# Fitting a nanobody to the helices of Vdis_0933

The helical face of Vdis_0933, a UPF0147 protein from Thermoprotei, poses a mixed chemical problem. Aromatic and aliphatic side chains lie among acids, arginines and glutamines, so a binder must cover greasy surface without stranding polar groups away from water.

Target sequence: MFLYLIINDCSAKRSFLVVKNMSSRQTPGLSRDETDERIKQALYYLTRVVQDMGIPRNIRRAASEAVRVLMDPNMSPGLKASTVISILDEALADPNMPLFSRVIFWQVISLLEQIKDSV

Starting nanobody: AVQLQASGGGFVQPGGSLRLSCAASGFTFSIFVMGWFRQAPGKEREFVSAIRWSGGTTYYADSVKGRFTISRDNSKNTVYLQMNSLRAEDTATYYCAALLSGPVADLDDLLYWGQGTQVTVSS

This is the structural model for those sequences.
């Protein structure tokens, strides 16, 4: 019942695709399930960039390489996070990066920084 | 509810300066990045500048590099845009935006937006 919600009232409409009760956790760092969820969300966003042919090739290549890193079963979550953050930060140095892809890369880095600090 | 309150717009002559500010409130997750976008009549909204909340990395569009400076005051949850050497092509509505850490409410709408503040550069 209390898993709905939160922001029901503003112009930034509450359109939650996934709402988890994560804010009630008191443990330091992320659980394994929370880590897996962040990687899944990062893959979702990066795949949208890879598939958008309106985005310049260099940006799509950065997203594609990031996807390969996140899918590598032999890398720890922390190494995945730090490696992908480095790839995307380099791409973000392009001042002419399209707005959509810039916001996507920021969101992915935000998700992965939470992992980097945990393992 | 997340609120972004932007201010500091106005009328200025070419070569003049303005300072925009934007304060954030009502959020439950940390701020990851705050920044400024602008939209001139008949044009698409474009990126101007942004700053990472942790570490302070800054980003600028080519059209404003060297003229605009973004800064932040984390204790006030406020971002500033110092706009110098203003030109007629800087005339636009300026929007403050924030991206928060954590799960997104809408996968197609990643930024929280403030109300616009008008900047008009005219002789």
């Amino acid at each position: 019942m209390f898993l709905y919600l939160i922001i029901n009232d503003c112009s930034a409409k509450r359109s939650f695709l996934v709402v988890k009760n994560m804010s009630s956790r008191q443990t330091p760092g992320l659980s394994r399930d929370e880590t897996d969820e962040r990687i899944k969300q990062a893959l979702y966003y990066l795949t949208r960039v890879v598939q958008d042919m309106g985005i310049p090739r260099n940006i799509r290549r950065a997203a594609s390489e990031a996807v390969r890193v996140l899918m590598d079963p032999n890398m720890s979550p922390g190494l995945k996070a730090s490696t992908v953050i480095s790839i995307l930060d380099e791409a973000l140095a392009d001042p002419n990066m399209p707005l959509f892809s810039r916001v996507i890369f920021w969101q992915v880095i935000s998700l992965l920084e939470q992992i980097k600090d945990s393992v | 509810a997340v609120q972004l309150q932007a201010s500091g717009g106005g009328f200025v002559q070419p070569g003049g300066s303005l300072r925009l500010s934007c304060a954030a409130s009502g959020f439950t997750f940390s701020i990851f990045v705050m920044g400024w976008f602008r939209q001139a009549p008949g044009k698409e909204r474009e990126f101007v500048s942004a700053i990472r909340w942790s570490g302070g990395t800054t980003y600028y569009a080519d059209s404003v590099k060297g003229r605009f400076t973004i800064s932040r005051d984390n204790s006030k949850n406020t971002v500033y845009l110092q706009m110098n050497s203003l030109r007629a092509e800087d005339t636009a509505t300026y929007y403050c935006a924030a991206l928060l850490s954590g799960p997104v409410a809408d996968l197609d709408d990643l930024l929280y937006w403030g109300q616009g503040t008008q900047v008009t550069v005219s002789s």

All structures and binding changes here come from computational prediction, with nothing measured at the bench. Numbering is sequential along each chain, not by an antibody scheme, and residues belong to the binder unless labelled as the target's.

At the start, all three binding loops (CDRs) and framework F47 gather around target W106. R52 forms salt bridges with target D89 and E113, while CDR3 leucines cover target Y45 and V103. Each mutant is built on and compared with the baseline, the best design so far.

1. Problem: Does combining F32L in CDR1 with A105P and L110I in CDR3 gain or lose affinity? Solution: It loses predicted affinity, and the baseline stays. Position 32 gives up target W106 and I109, position 110 gives up target Y45 and Q107, and the proline only grazes the surface. Thinner packing is a likely cause, though no single mutation can be blamed.

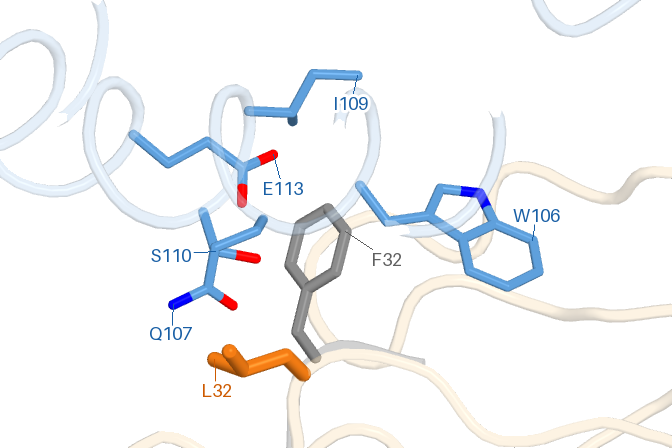
F32L beside target W106, Q107, I109, S110 and E113, with the old side chain gray, the new one orange and target residues blue. In every panel, a dashed line is a polar contact in that particular model; some don't hold up in repeat predictions, and the text doesn't count them.

2. Problem: Is the CDR2 mutant R52W a tighter or looser binder? Solution: Far looser, by prediction, and it is dropped. Arginine pairs with target D89 and E113, whereas the mutant cannot be placed reliably. A bulky neutral ring presumably cannot replace a positive charge between two acids.

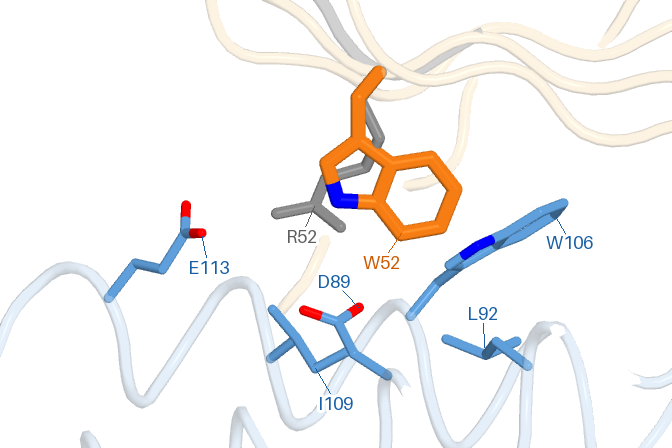
R52W laid onto the earlier pose, near target D89, W106 and E113.

3. Problem: How do S101L, D106Q and L110Y in CDR3 affect binding? Solution: Predicted binding is greatly impaired, so the baseline holds. No dependable pose emerges. Leucine lacks the hydroxyl with which S101 can hydrogen-bond to target S110, and tyrosine may crowd the space L110 fills beside target Y45 and V103.

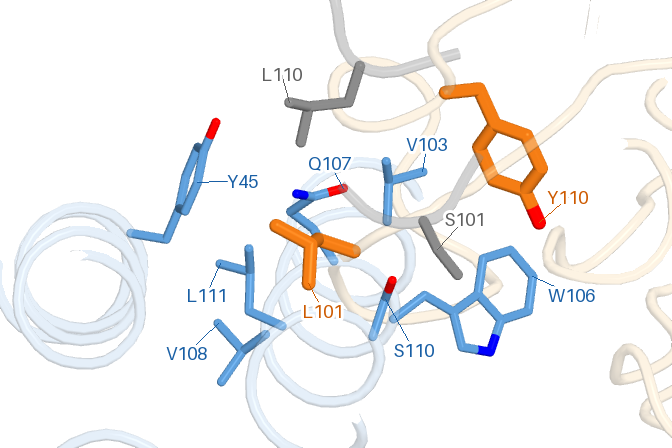
S101L and L110Y laid onto the earlier pose, near target Y45, V103, Q107 and S110.

4. Problem: Does affinity rise or fall with G55S in CDR2 plus P103I and D108N in CDR3? Solution: It is predicted to rise, and all three enter the baseline. Position 103 trades packing against target M22 for a backbone hydrogen bond to target Q107. As the binder shifts, the A105 backbone bonds to target Y45, and L107 leaves target Y44 for target R48 and F100. S55 and N108 contribute little direct contact. Removing proline may free the loop to settle, but that change is not tested alone.

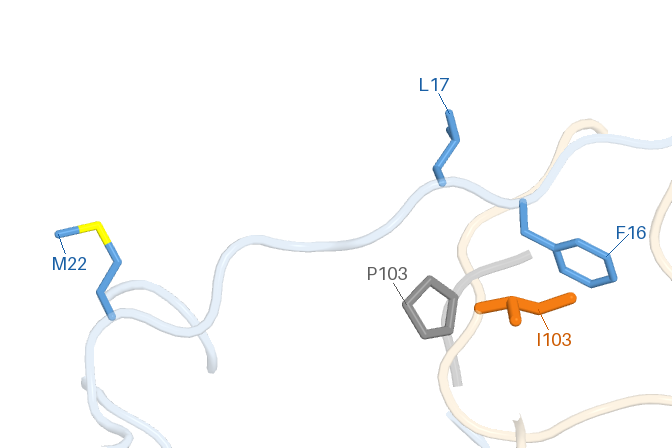
P103I with target F16, L17 and M22.

5. Problem: Do Y59K in CDR2 and S101M and L107V in CDR3 tighten or loosen binding? Solution: They loosen it in the model and are discarded. K59 leaves target W106 and pairs with target D89, which R52 loses. M101 reaches target M22, while V107 swaps target Y45, R48 and F100 for target V103 and Q107. The new salt bridge may merely displace an existing one.

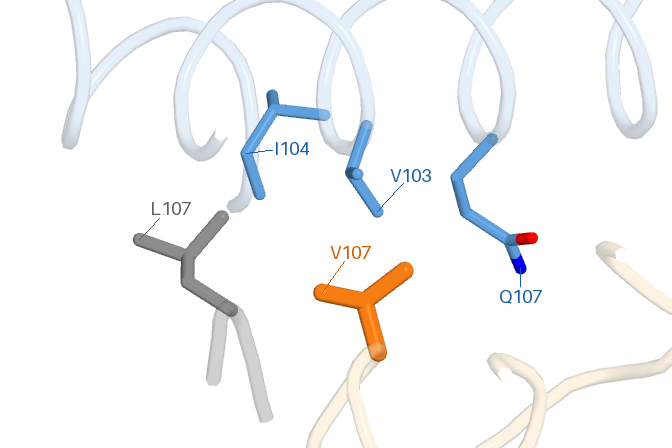
L107V with target V103, I104 and Q107, the old binder laid onto the new pose.

6. Problem: What does L107I in CDR3 do to binding? Solution: It improves predicted binding and is carried forward. Both isomers lie against target Y45, R48, F100 and I104, so the contacts alone do not explain the gain. The pose shifts, and isoleucine's shape may fit this largely hydrophobic patch more snugly.

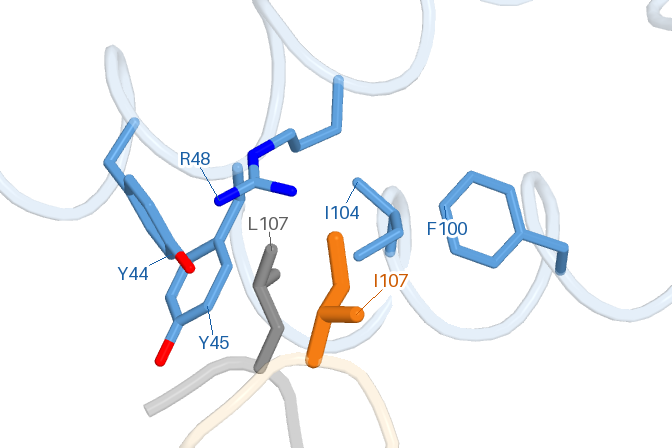
L107I among target Y44, Y45, R48, F100 and I104.

7. Problem: Does the CDR2 mutant A50W gain or lose affinity? Solution: It loses a great deal of computed affinity, so alanine stays. Either residue touches target W106, but with tryptophan the binder moves and D62 parts from target P95. Framework W113 now meets target L99. There is probably too little room at position 50 for a large ring.

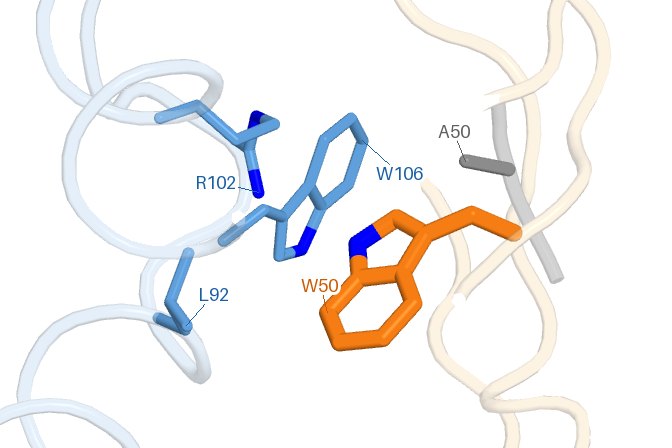
A50W with target L92, R102 and W106.

8. Problem: Is binding tighter or looser with V104N, D109Y and L111Y in CDR3? Solution: Much looser in the prediction, and none is kept. In the baseline, these positions make backbone hydrogen bonds to target R14 and S15, while V104 rests against target L17 and Q41, and L111 against target V103. The mutant has no trustworthy pose, leaving the cause unresolved.

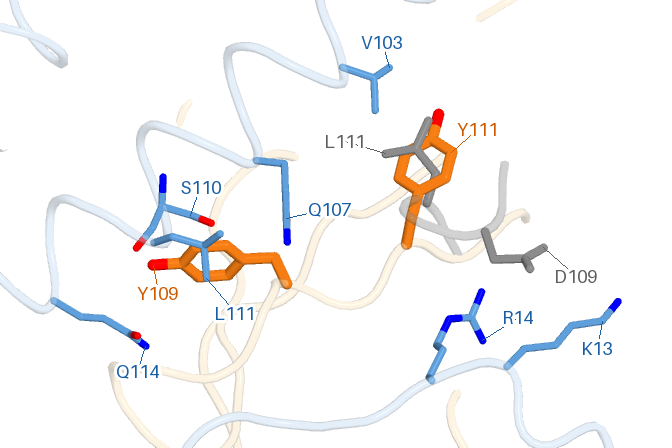
D109Y and L111Y laid onto the earlier pose, near target K13, R14 and V103.

9. Problem: How does binding respond to V104A, D109S and L111F at the same positions? Solution: Modelled binding is severely impaired, and the baseline stands. A104 only skims the target, S109 has no lasting partner, and the backbone bonds to target R14 and S15 disappear. F111 keeps target V103 and adds target W106, apparently without making up for the losses.

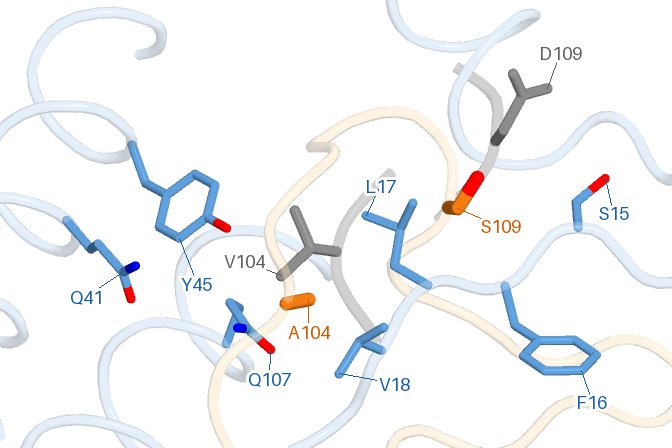
V104A and D109S with target S15, L17, Q41, Y45 and Q107.

10. Problem: Is affinity gained or lost with Y59F in CDR2 plus L99I and I107P in CDR3? Solution: A large loss is predicted, and the set is dropped. F59 releases target W106, and P107 releases target R48, F100 and I104, although I99 adds target V103. Hydrogen bonds along CDR3 also rearrange. Proline may distort the loop, but its effect cannot be separated from the others.

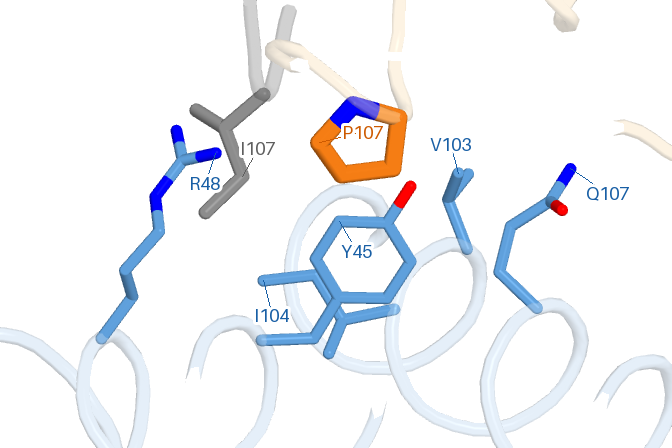
I107P with target Y45, R48, I104 and Q107, the old binder laid onto the new pose.

11. Problem: Does I103E in CDR3 make a tighter or looser binder? Solution: Neither; expected affinity roughly matches the baseline, which keeps isoleucine. Glutamate loses the packing against target R14 and F16 but preserves the backbone bond to target Q107. In this pose, the main chain seems to matter more than the side chain.

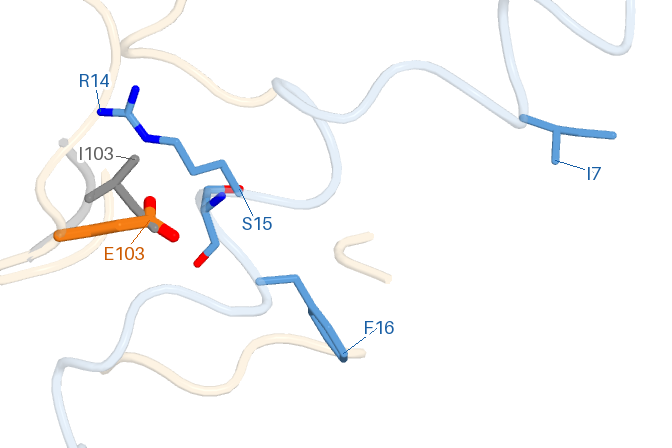
I103E with target I7, R14, S15 and F16.

12. Problem: What is the binding outcome of L111R in CDR3? Solution: Computed binding is sharply impaired, so leucine remains. L111 covers target V103 and bonds through its backbone to target R14, whereas arginine finds no stable partner. Neighbouring L110 and Y112 lose contacts too. A long, charged side chain probably suits this nonpolar spot poorly.

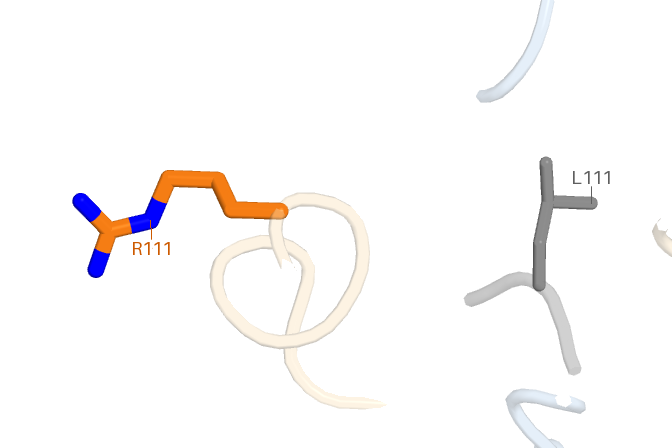
L111R, the old binder laid onto the new pose, with no target residue near enough to draw.

13. Problem: Does F29S in CDR1 raise or lower affinity? Solution: It raises predicted affinity and joins the baseline. F29 leans on target F16, while serine makes no persistent contact. The pose shifts: I103 settles against target E37 and R38, and G102 takes over its backbone bond to target Q107. The A105 bond to target Y45 and V104 packing against target Q41 are lost. The benefit looks indirect, perhaps because releasing the target's N-terminal stretch lets CDR3 sit better on the helices.

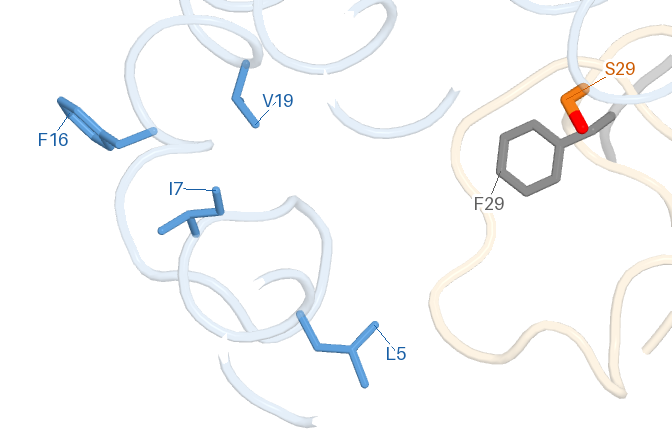
F29S with target L5, I7, F16 and V19.

14. Problem: Is the CDR2 mutant Y59T tighter or looser than the baseline? Solution: Neither; modelled affinity is about the same, and tyrosine is retained. Y59 lies against target L92 and W106, while threonine only brushes target L92 and R102. Framework F37 picks up target W106, which may compensate.

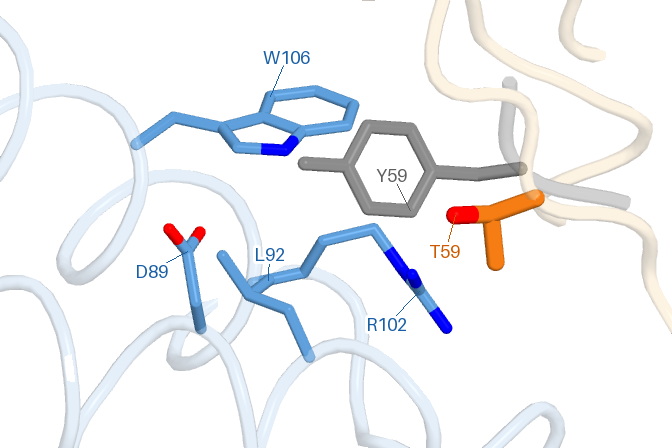
Y59T with target D89, L92, R102 and W106.

15. Problem: How does binding fare with R52N in CDR2 plus V104S and D106M in CDR3? Solution: It is predicted to be far weaker, and the baseline is unchanged. The mutant's placement is uncertain. Beforehand, the V104 backbone bonds to target Q41 and Y45, and D106 hardly engages. Asparagine cannot reproduce the R52 salt bridges, a plausible cause given R52W, though the other mutations may contribute.

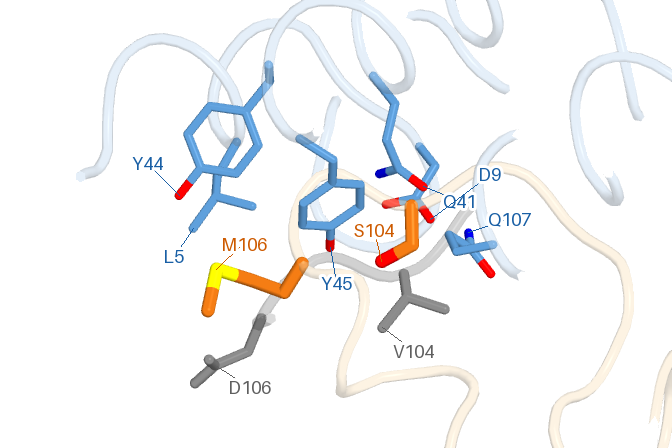
V104S and D106M laid onto the earlier pose, near target Q41, Y44 and Y45.

16. Problem: Does the CDR3 mutant with L100P, I103T and I107L gain or lose affinity? Solution: It loses affinity in the model and is set aside. Position 100 remains marginal, and L107 keeps its patch while adding target Y44 and R48. T103 bonds through its backbone to target Q107 but abandons target E37, R38 and Q41. Both that lost packing and the reversal of L107I could be responsible.

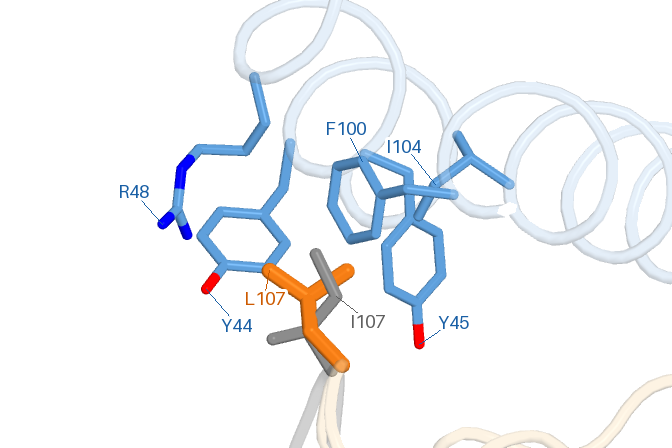
I107L among target Y44, Y45, R48, F100 and I104.

17. Problem: Does I103S alone tighten or loosen binding? Solution: It loosens predicted binding, so isoleucine stays. Serine gives up target E37, R38 and Q41 and takes the backbone bond to target Q107 from G102, while V104 loses its hydrogen bonds. The earlier tolerance of glutamate suggests that isoleucine becomes valuable here once F29S has repositioned the loop.

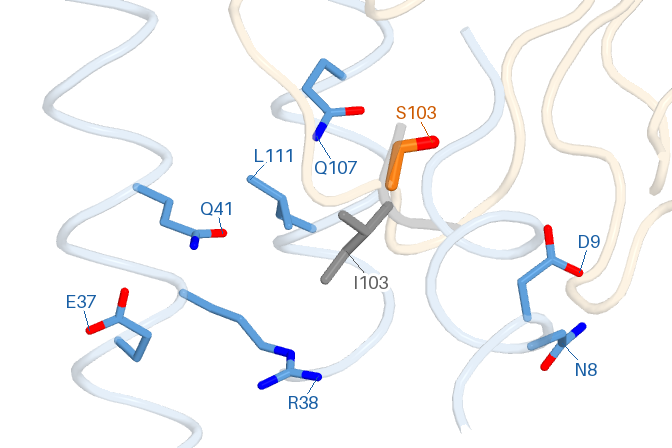
I103S with target E37, R38, Q41 and Q107.

18. Problem: What happens to binding with L99D in CDR3? Solution: It is heavily impaired in the prediction, and leucine is kept. L99 presses against target W106 and Q107, which aspartate scarcely reaches. Farther along the loop, I103 loses target R38 and L110 loses target Y45. A short, water-loving carboxylate is probably costly beside the target's tryptophan.

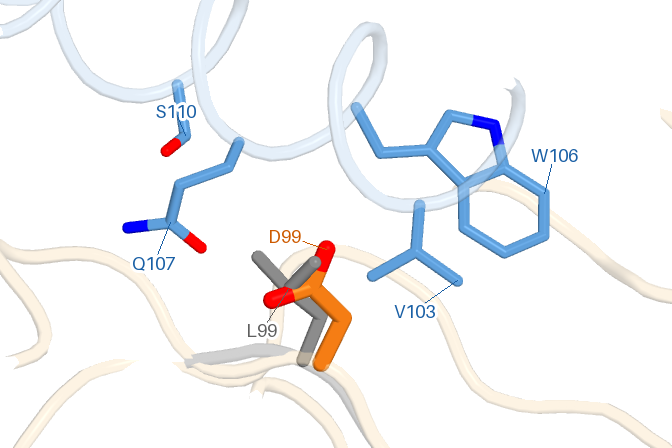
L99D with target V103, W106, Q107 and S110.

The best design overall carries F29S, G55S, P103I, L107I and D108N. It is predicted to bind far better than the starting nanobody, with a confidently modelled interface.

Final sequence: AVQLQASGGGFVQPGGSLRLSCAASGFTSSIFVMGWFRQAPGKEREFVSAIRWSSGTTYYADSVKGRFTISRDNSKNTVYLQMNSLRAEDTATYYCAALLSGIVADINDLLYWGQGTQVTVSS

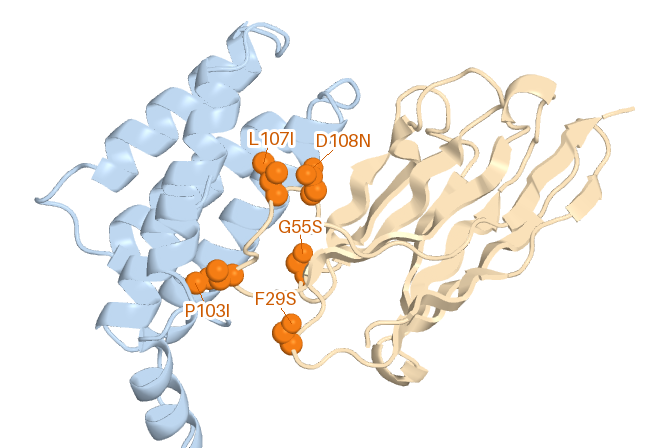
The whole final complex, with the target pale blue, the binder pale orange and side chains that differ from the start as orange spheres.

For this target, the predictions favor a hydrophobic collar around target W106, built from F32, V33, F47, A50, Y59 and L99. Within it, they prefer a small residue at 50 and a nonpolar one at 99, while 59 tolerates threonine. Beside the collar, they favor arginine at 52 to bridge target D89 and E113.

In CDR3, the preferred side chains are aliphatic: I107 against target Y45, F100 and I104, L110 and L111 over target V103, and I103 along target E37, R38 and Q41. Hydrogen bonds from S101 and the backbones of G102 and V104 serve the polar groups nearby, and serine is favored over phenylalanine at 29 in CDR1. The predictions argue against bulk at 50, losing the charge at 52, putting charge at 99 or 111, and shrinking I103 once it lies against the helix.